# Reading a Binder Against a Pentapeptide Repeat Protein

## The starting design and how it sits

What is being bound? The target is a pentapeptide repeat-containing protein from Winogradskyella, and the chain used here may be only one domain of it.

Target sequence: MVVFIDIKIEETHFNSCKLIDTDFTDAQAKKVVFKDCNLQDVIFSNTNLEQADFLSAYNFNITLSSNHLKKAVFSLDNLSGLLKSKGIMIKS

What binds it? A minibinder of 89 residues.

Starting design: NSSKKKKKELKEAKKMKKMLEKEGVDFSGFNEEEVEDEEEIKEFSITVALAYLIIIAKNKGLGKKKVVLDLDNFTVKEAKPIAEKLANQ

This is the structural model for those sequences.
């Protein structure tokens, strides 16, 4: 587990990273970019993700009520990563 | 005024949820009867709105399309015009 609690990573670009088990609790991550990143088991809690770019990120699970996601960028495919914590299943 | 607006929002979200269940979305992990305060209504409405966009994108093959969302203020009301614009492309 890599821990970035209360870290400032505004506008940081992660490119093709496997960030599995990384903890971004309380991080300042405005405009962060996760390009082609595997975000499996990454923790986003009380994370400022305003304008964060998840367009090509995958496997994320982000709880909306515990994070700041104003004007964040997604693909329509990966919006499901915002619903996983609610136990909602969409058949493929 | 805020309370009336949220009740209307909840009614719209419940209506959309029923439609999405017909499309194969499983909401069994979500209990709409527990949705009473304004924060719970907001969260329910956002959840349903996102599911709606995902279904439209799946049905139209638009899954790779970029979307920028203001998730602080995203409800079924905001999702509908987005979905209509996507369907007409």
């Amino acid at each position: 587990m890599v821990v970035f609690i209360d870290i400032k990573i505004e506008e940081t670009h992660f490119n093709s990273c496997k960030l599995i088990d990384t903890d971004f609790t309380d991080a300042q991550a405005k405009k962060v970019v996760f390009k082609d990143c595997n975000l499996q088991d990454v923790i986003f809690s009380n994370t400022n993700l305003e304008q964060a770019d998840f367009l090509s990120a995958y496997n994320f699970n982000i709880t909306l009520s515990s994070n700041h996601l104003k004007k964040a960028v997604f693909s329509l495919d990966n919006l499901s990563g915002l619903l996983k914590s609610k136990g909602i299943m969409i058949k493929s | 005024n805020s309370s009336k607006k949220k009740k209307k929002e909840l009614k719209e979200a419940k209506k959309m949820k029923k439609m999405l269940e017909k499309e194969g979305v499983d909401f069994s992990g979500f209990n709409e009867e527990e949705v009473e305060d304004e924060e719970e209504i907001k969260e329910f409405s956002i959840t349903v709105a996102l599911a709606y966009l995902i279904i439209i994108a799946k049905n139209k093959g638009l899954g790779k399309k970029k979307v920028v969302l203001d998730l602080d203020n995203f409800t079924v009301k905001e999702a509908k015009p987005i979905a209509e614009k996507l369907a007409n492309q």

How do we know what works? We don't, in the laboratory sense: the structures are models, and every verdict on binding comes from computed interface scores, not from an experiment.

Where does the binder touch? In the model, three parts of it do the work. A loop at Val25, Asp26 and Phe27 runs along the target's tail, near Ile88, Met89 and Ile90. Helix 2 lays Leu50, Leu53 and Ile54 against the target's helical leucines, Leu79, Leu82 and Leu83, while its Glu43 forms a salt bridge with target Lys86. A strand, binder residues 66 to 70, pairs with target residues 71 to 74, and Gly63 and Lys65 in the loop before it bond through their backbones to the target around Leu76.

## The pairing strand and its flanking loops

Is there any binding benefit from D26L/I46L/K64M/D70N?

None is predicted; together they are a liability, and the working design stays as it is. Leu26, in the tail-facing loop, keeps the backbone bond and the contact with target Met89. Leu46, on helix 2, gains contact with Leu64, and Asn70, on the strand, hydrogen-bonds to the backbone of Lys71. Met64, in the loop before the strand, stays at the margin near Ser75 and Asp77. It no longer carries a positive charge near that aspartate, which may matter, but the step cannot say which change does the harm.

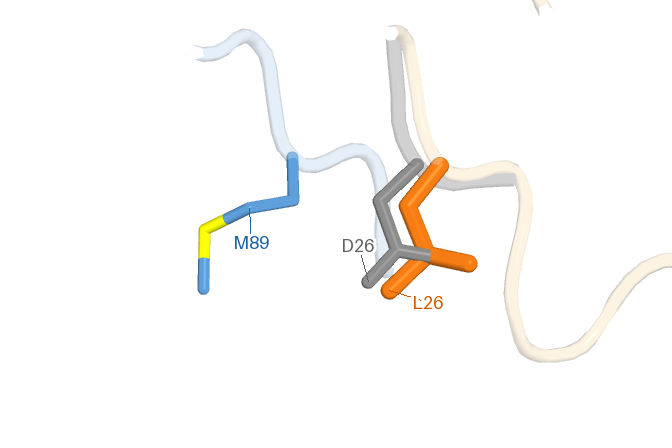
Close-up of D26L with target Met89; the old side chain is gray, the new one orange and the target's residues blue. Dashes in these pictures mark polar contacts in a single prediction; some don't hold up in repeat predictions, and the text doesn't count them.

Should D72E go into the affinity-maturation round?

Optional: predicted binding seems unaffected, and the change is not carried forward. Asp72 sits in the loop just after the strand, at the fringe of target Lys70. Glu72 occupies the same marginal place. Both side chains are negatively charged and suit a lysine neighbor, which probably explains why so little moves.

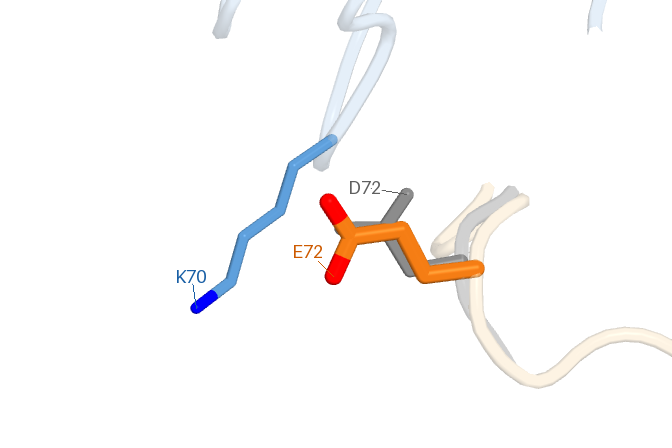
Close-up of D72E with target Lys70.

Can the G63S variant out-bind the working design?

No, the prediction is a tie, so glycine stays. Residue 63 lies in the loop leading to the strand, where its backbone bonds with target Leu76 and Asp77. Ser63 keeps those bonds and adds a light contact with Asp77. Serine is small, so it likely fits without disturbing the loop.

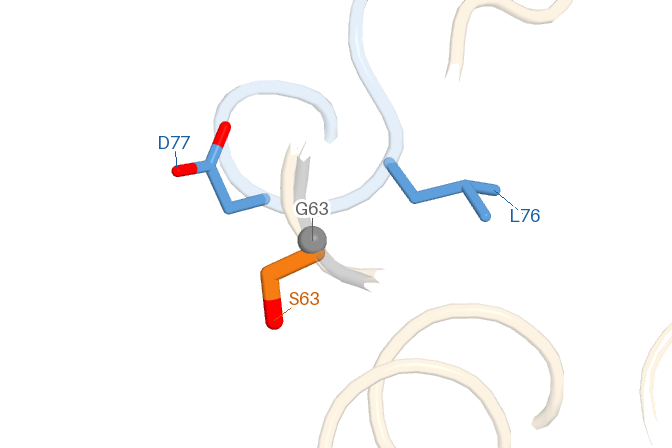
Close-up of G63S with target Leu76 and Asp77.

Does V68F bring any binding benefit?

None; it is a predicted liability, and Val68 remains. That valine is on the pairing strand, touching target Lys71 and Val73. Phe68 holds on to Val73 but loses Lys71, and neighboring Leu69 gives up its backbone bond with Ala72. A plausible reading is that the much larger aromatic ring is too bulky for this position.

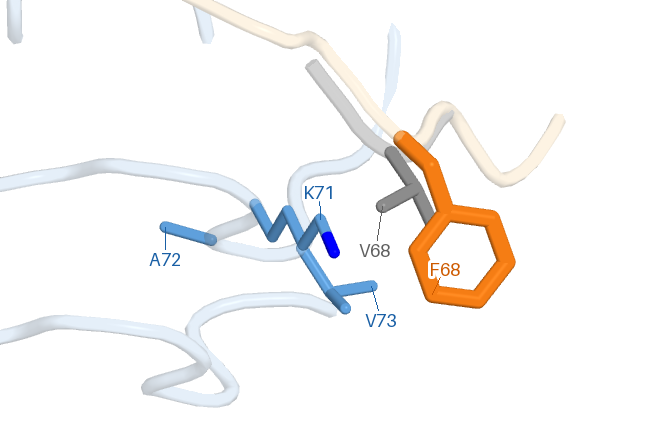
Close-up of V68F with target Lys71, Ala72 and Val73.

Should D26L/K65M/V67L/D72W go into the affinity-maturation round?

No; the set seems to undermine binding badly, with a large predicted drop, and none of it is kept. Leu67, on the strand, still bonds to target Phe74 through its backbone and still meets Leu76 and Leu79, but its side chain no longer touches Phe74. Met65 gains contact with Leu76, Leu26 keeps its place by Met89, and Trp72 shifts from Lys70 toward Leu64 and Ser65. Elsewhere, Leu53 and Leu69 lose Leu79, and Leu86 loses Leu76. That scattered loss of nonpolar contact may explain the drop, though no single change can be blamed.

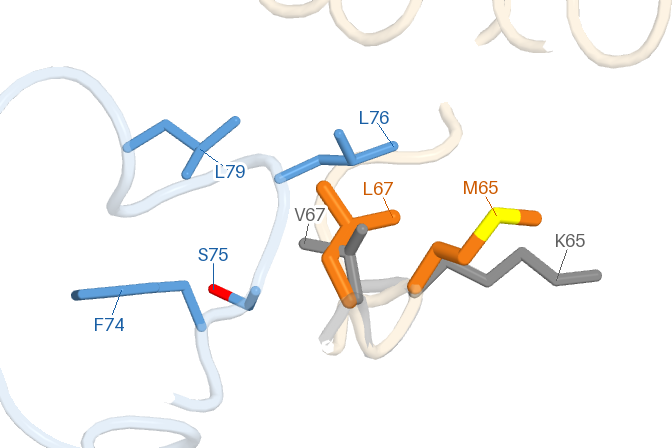
Close-up of V67L/K65M with target Phe74, Ser75, Leu76 and Leu79.

Can the L71Q variant out-bind the working design?

No, it is predicted to tie, and Leu71 stays. This residue sits at the strand's far end, against target Leu69. Gln71 keeps that contact, and its polar side chain hydrogen-bonds to the backbone of Leu64, Asn67, Leu69 and Lys70. Meanwhile Thr47 loses Ile88, Val68 loses Val73 and Leu69 trades Leu79 for Phe74. The new polar bonds may simply offset the lost nonpolar contact.

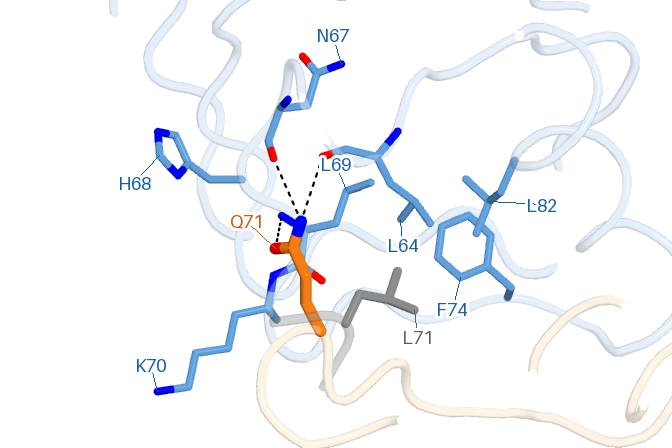
Close-up of L71Q with target Leu64, Asn67, His68, Leu69, Lys70, Phe74 and Leu82.

## Helix 2 and the strand's two ends

Is there any binding benefit from L50I/G63H/K65L/D70Y?

None; the combination is a predicted liability and is dropped. Ile50, on helix 2, still meets target Leu79, Leu82 and Leu83. Leu65 keeps its backbone bond and adds contact with Leu76, and Tyr70 reaches Lys71. His63, however, loses the backbone bonds that Gly63 makes with Leu76 and Asp77. Its larger side chain may not suit that tight spot, but with four changes at once this remains a suspicion.

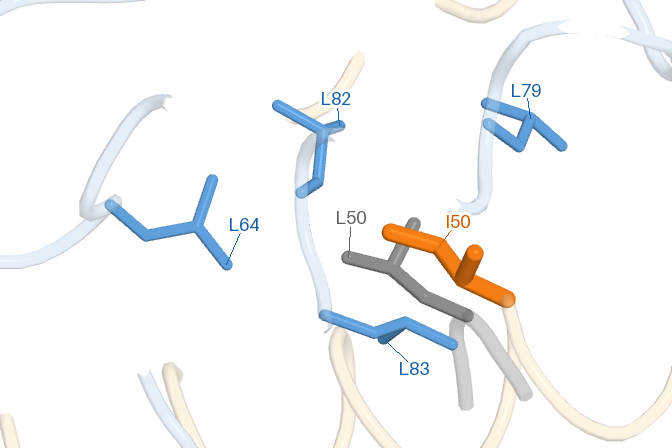
Close-up of L50I with target Leu64, Leu79, Leu82 and Leu83.

Should D72L go into the affinity-maturation round?

No; it seems to undermine binding, so Asp72 holds its place. Leu72 actually touches target Lys70 more firmly than the aspartate does. What it lacks is the negative charge beside that lysine, and this is the likeliest reason for the predicted loss, since glutamate at the same position costs nothing.

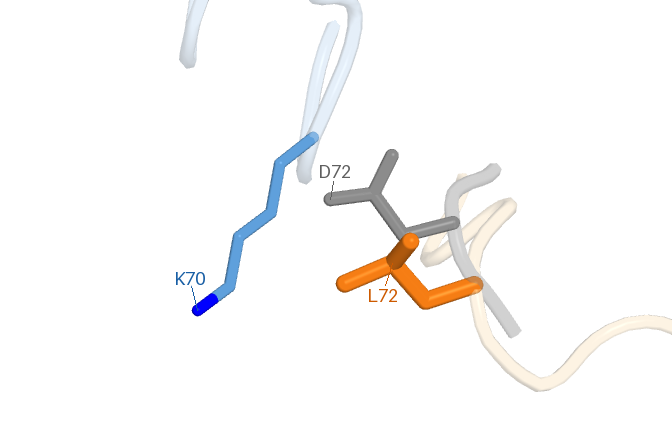
Close-up of D72L with target Lys70.

Can the I46F/K58R/L62V/D70Q variant out-bind the working design?

No, it is predicted to fall short, and all four changes are set aside. Phe46 makes contact with target Leu64. Arg58, at the end of helix 2, keeps lysine's hydrogen bond to the backbone of Lys91 but loses contact with Ser92. Val62 and Gln70 stay as peripheral as the residues they replace. Leu53 loses Leu79, Val67 loses Phe74 and Val68 loses Val73. The step does not show which change is responsible.

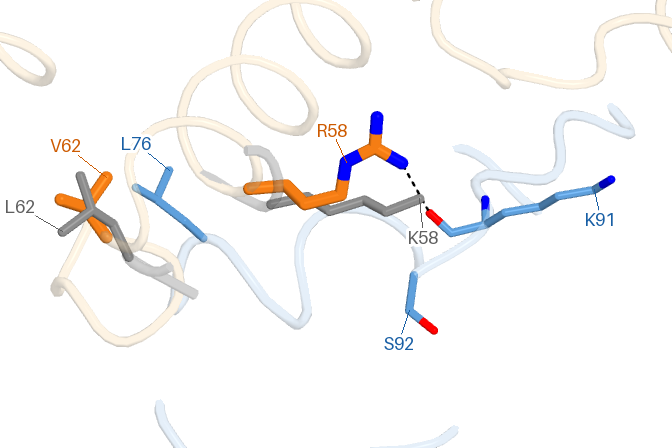
Close-up of K58R/L62V with target Leu76, Lys91 and Ser92.

Does T47L bring any binding benefit?

Yes, a predicted benefit, and Leu47 joins the working design. Thr47 is on the face of helix 2 that looks toward the target's tail, where it touches only Ile88. Leu47 keeps Ile88 and also covers Leu64, Leu83 and the side chain of Lys86. Some neighbors pay for it: Leu53 loses Leu79 and Ile55 loses firm contact with Ile90. The larger, fully nonpolar side chain probably suits this greasy patch better than a small polar one.

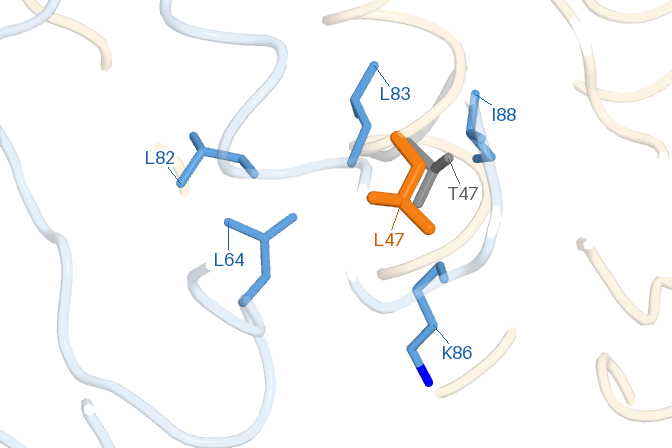
Close-up of T47L with target Leu64, Leu82, Leu83, Lys86 and Ile88.

Should L50P go into the affinity-maturation round?

No; it seems to undermine binding severely, and Leu50 stays. In the working design that leucine nestles among target Leu79, Leu82 and Leu83. With Pro50 the model settles on no trustworthy placement, so there are no new contacts to compare. Proline generally disrupts a helix when placed inside one, which is the probable cause.

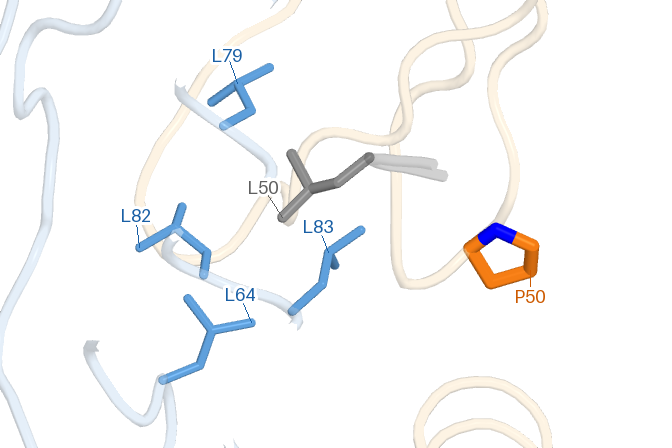
Close-up of L50P, laid onto the earlier design's pose, with target Leu64, Leu79, Leu82 and Leu83.

## The strand's entry and the tail-facing loop

Can the K65L variant out-bind the working design?

No, it is predicted to fall short, so Lys65 remains. Both side chains rest against target Leu76, and the backbone bond there survives. Around them, Val67 loses Phe74 and Val68 loses Val73, while Leu69 swaps Leu79 for Phe74 and gains a backbone bond with Ala72. Since the local contacts hardly differ, the missing positive charge is a reasonable suspect, not a demonstrated one.

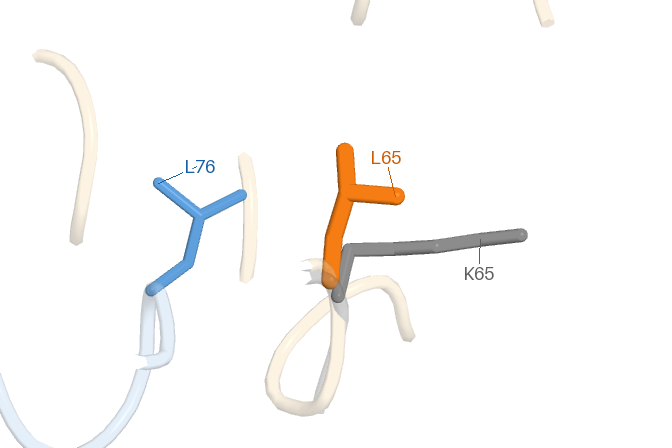
Close-up of K65L with target Leu76.

Is there any binding benefit from F27W?

Yes, a predicted benefit, and Trp27 is carried forward with Leu47. Residue 27 sits in the tail-facing loop, against target Ile88, and stays there after the change. The larger aromatic surface likely covers that isoleucine better. Farther off, Leu71 reaches Leu64 and Leu69 gains a backbone bond with Ala72, while Ile46 loses Leu64 and Val68 loses Val73.

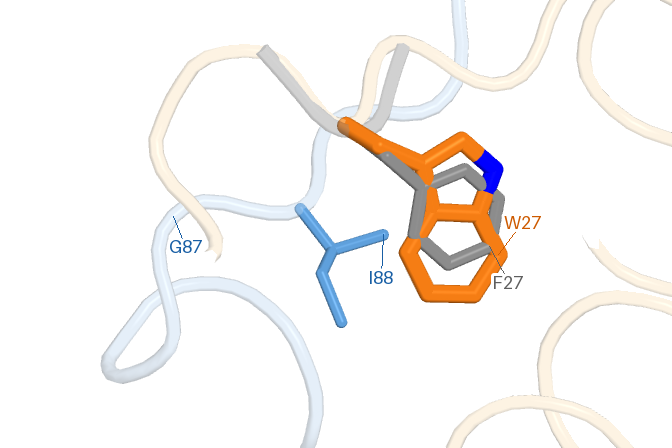
Close-up of F27W with target Gly87 and Ile88.

Should L50V go into the affinity-maturation round?

No; it seems to undermine binding, and Leu50 is retained. Val50 still meets target Leu79 and Leu83 but no longer reaches Leu82. Valine is the shorter side chain, so it probably fills less of the space between these leucines. Ile46 picks up Leu64 in this model, apparently without making up the difference.

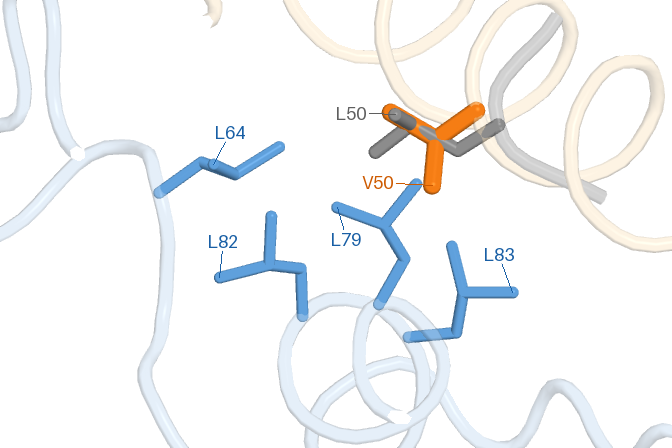
Close-up of L50V with target Leu64, Leu79, Leu82 and Leu83.

Can the I46A/K65R/V68T/D72E variant out-bind the working design?

Yes, it is predicted to, and all four changes are carried forward. Arg65 keeps the backbone bond and contact with target Leu76, and the positive charge too. Thr68, close to valine in size, touches both Lys71 and Val73. Glu72 keeps its negative charge near Lys70, and Ala46 stays at the edge of Leu64, where Leu50 now makes contact. Glu43 also hydrogen-bonds to the backbone of Ser65. Keeping charge and size at most of these positions may help, but the gain belongs to the set, not to any one member.

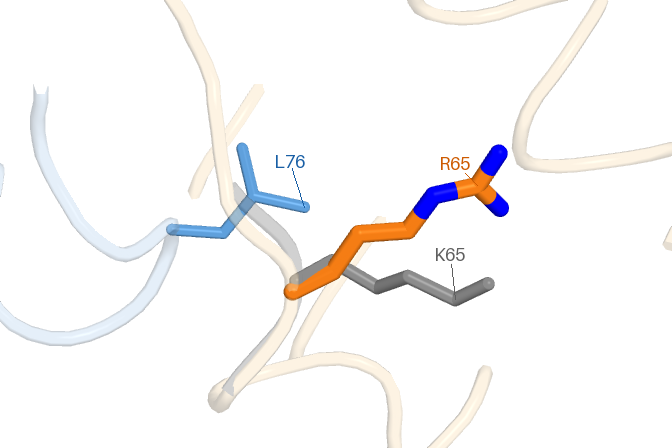
Close-up of K65R with target Leu76.

Does I55Y bring any binding benefit?

None; it is a predicted liability, and Ile55 stays. In the working design this helix 2 residue lies lightly against target Ile90. Tyr55 loses even that, and Gly24 loses its backbone bond with Lys91, though Ile54 gains Leu83. A bulkier, more polar side chain probably fits poorly beside that isoleucine.

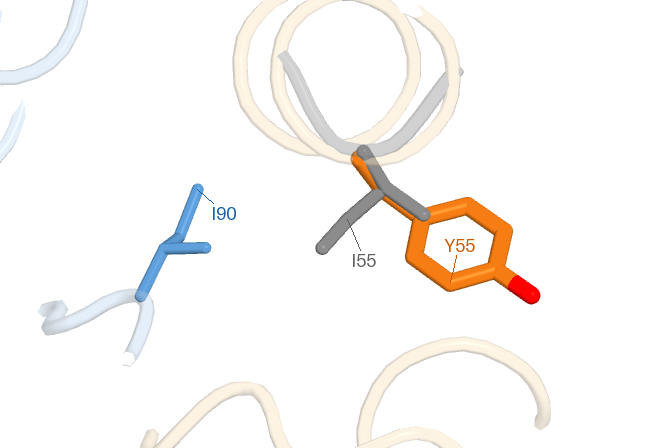
Close-up of I55Y with target Ile90.

## The finished design

Which design comes out on top? The one carrying T47L, F27W and I46A/K65R/V68T/D72E, predicted to bind far better than the starting design.

Final design: NSSKKKKKELKEAKKMKKMLEKEGVDWSGFNEEEVEDEEEIKEFSALVALAYLIIIAKNKGLGKRKVTLDLENFTVKEAKPIAEKLANQ

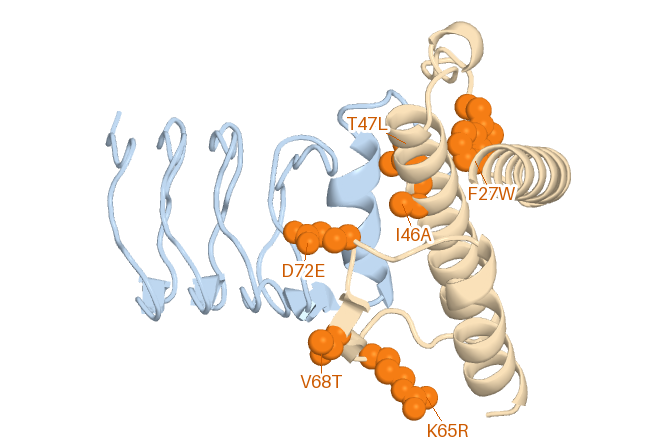
The whole final complex, target pale blue and binder pale orange, with the side chains that differ from the start as orange spheres.

## What this target wants from a binder

Which positions carry the interface? On helix 2, Leu47 and Leu50 cover the target's nonpolar patch from Leu64 through Leu79, Leu82 and Leu83 to Ile88. The predictions favor leucine at both. At 50, valine is worse alone and proline much worse, while isoleucine appears only in a losing set. Position 55 favors isoleucine over tyrosine.

What does the tail want? A large aromatic at 27, against Ile88, with tryptophan favored over phenylalanine.

And the strand? Its backbone pairing with target residues 71 to 74 is worth protecting. Position 68 favors a modest side chain: phenylalanine is predicted to hurt, while threonine is accepted within a winning set. Position 67 is best left as valine, though leucine there was tested only in company.

Where does charge matter? Position 65 favors a positive residue: leucine loses alone, and arginine sits in a winning set. Position 72 favors a negative one near Lys70, where aspartate and glutamate look interchangeable and leucine does not.

What should be avoided? Proline inside helix 2, and probably bulk at 63, where serine is tolerated but histidine coincides with lost backbone bonds. Positions 26, 46, 58, 62, 64 and 70 changed only in company, so their individual preferences remain open.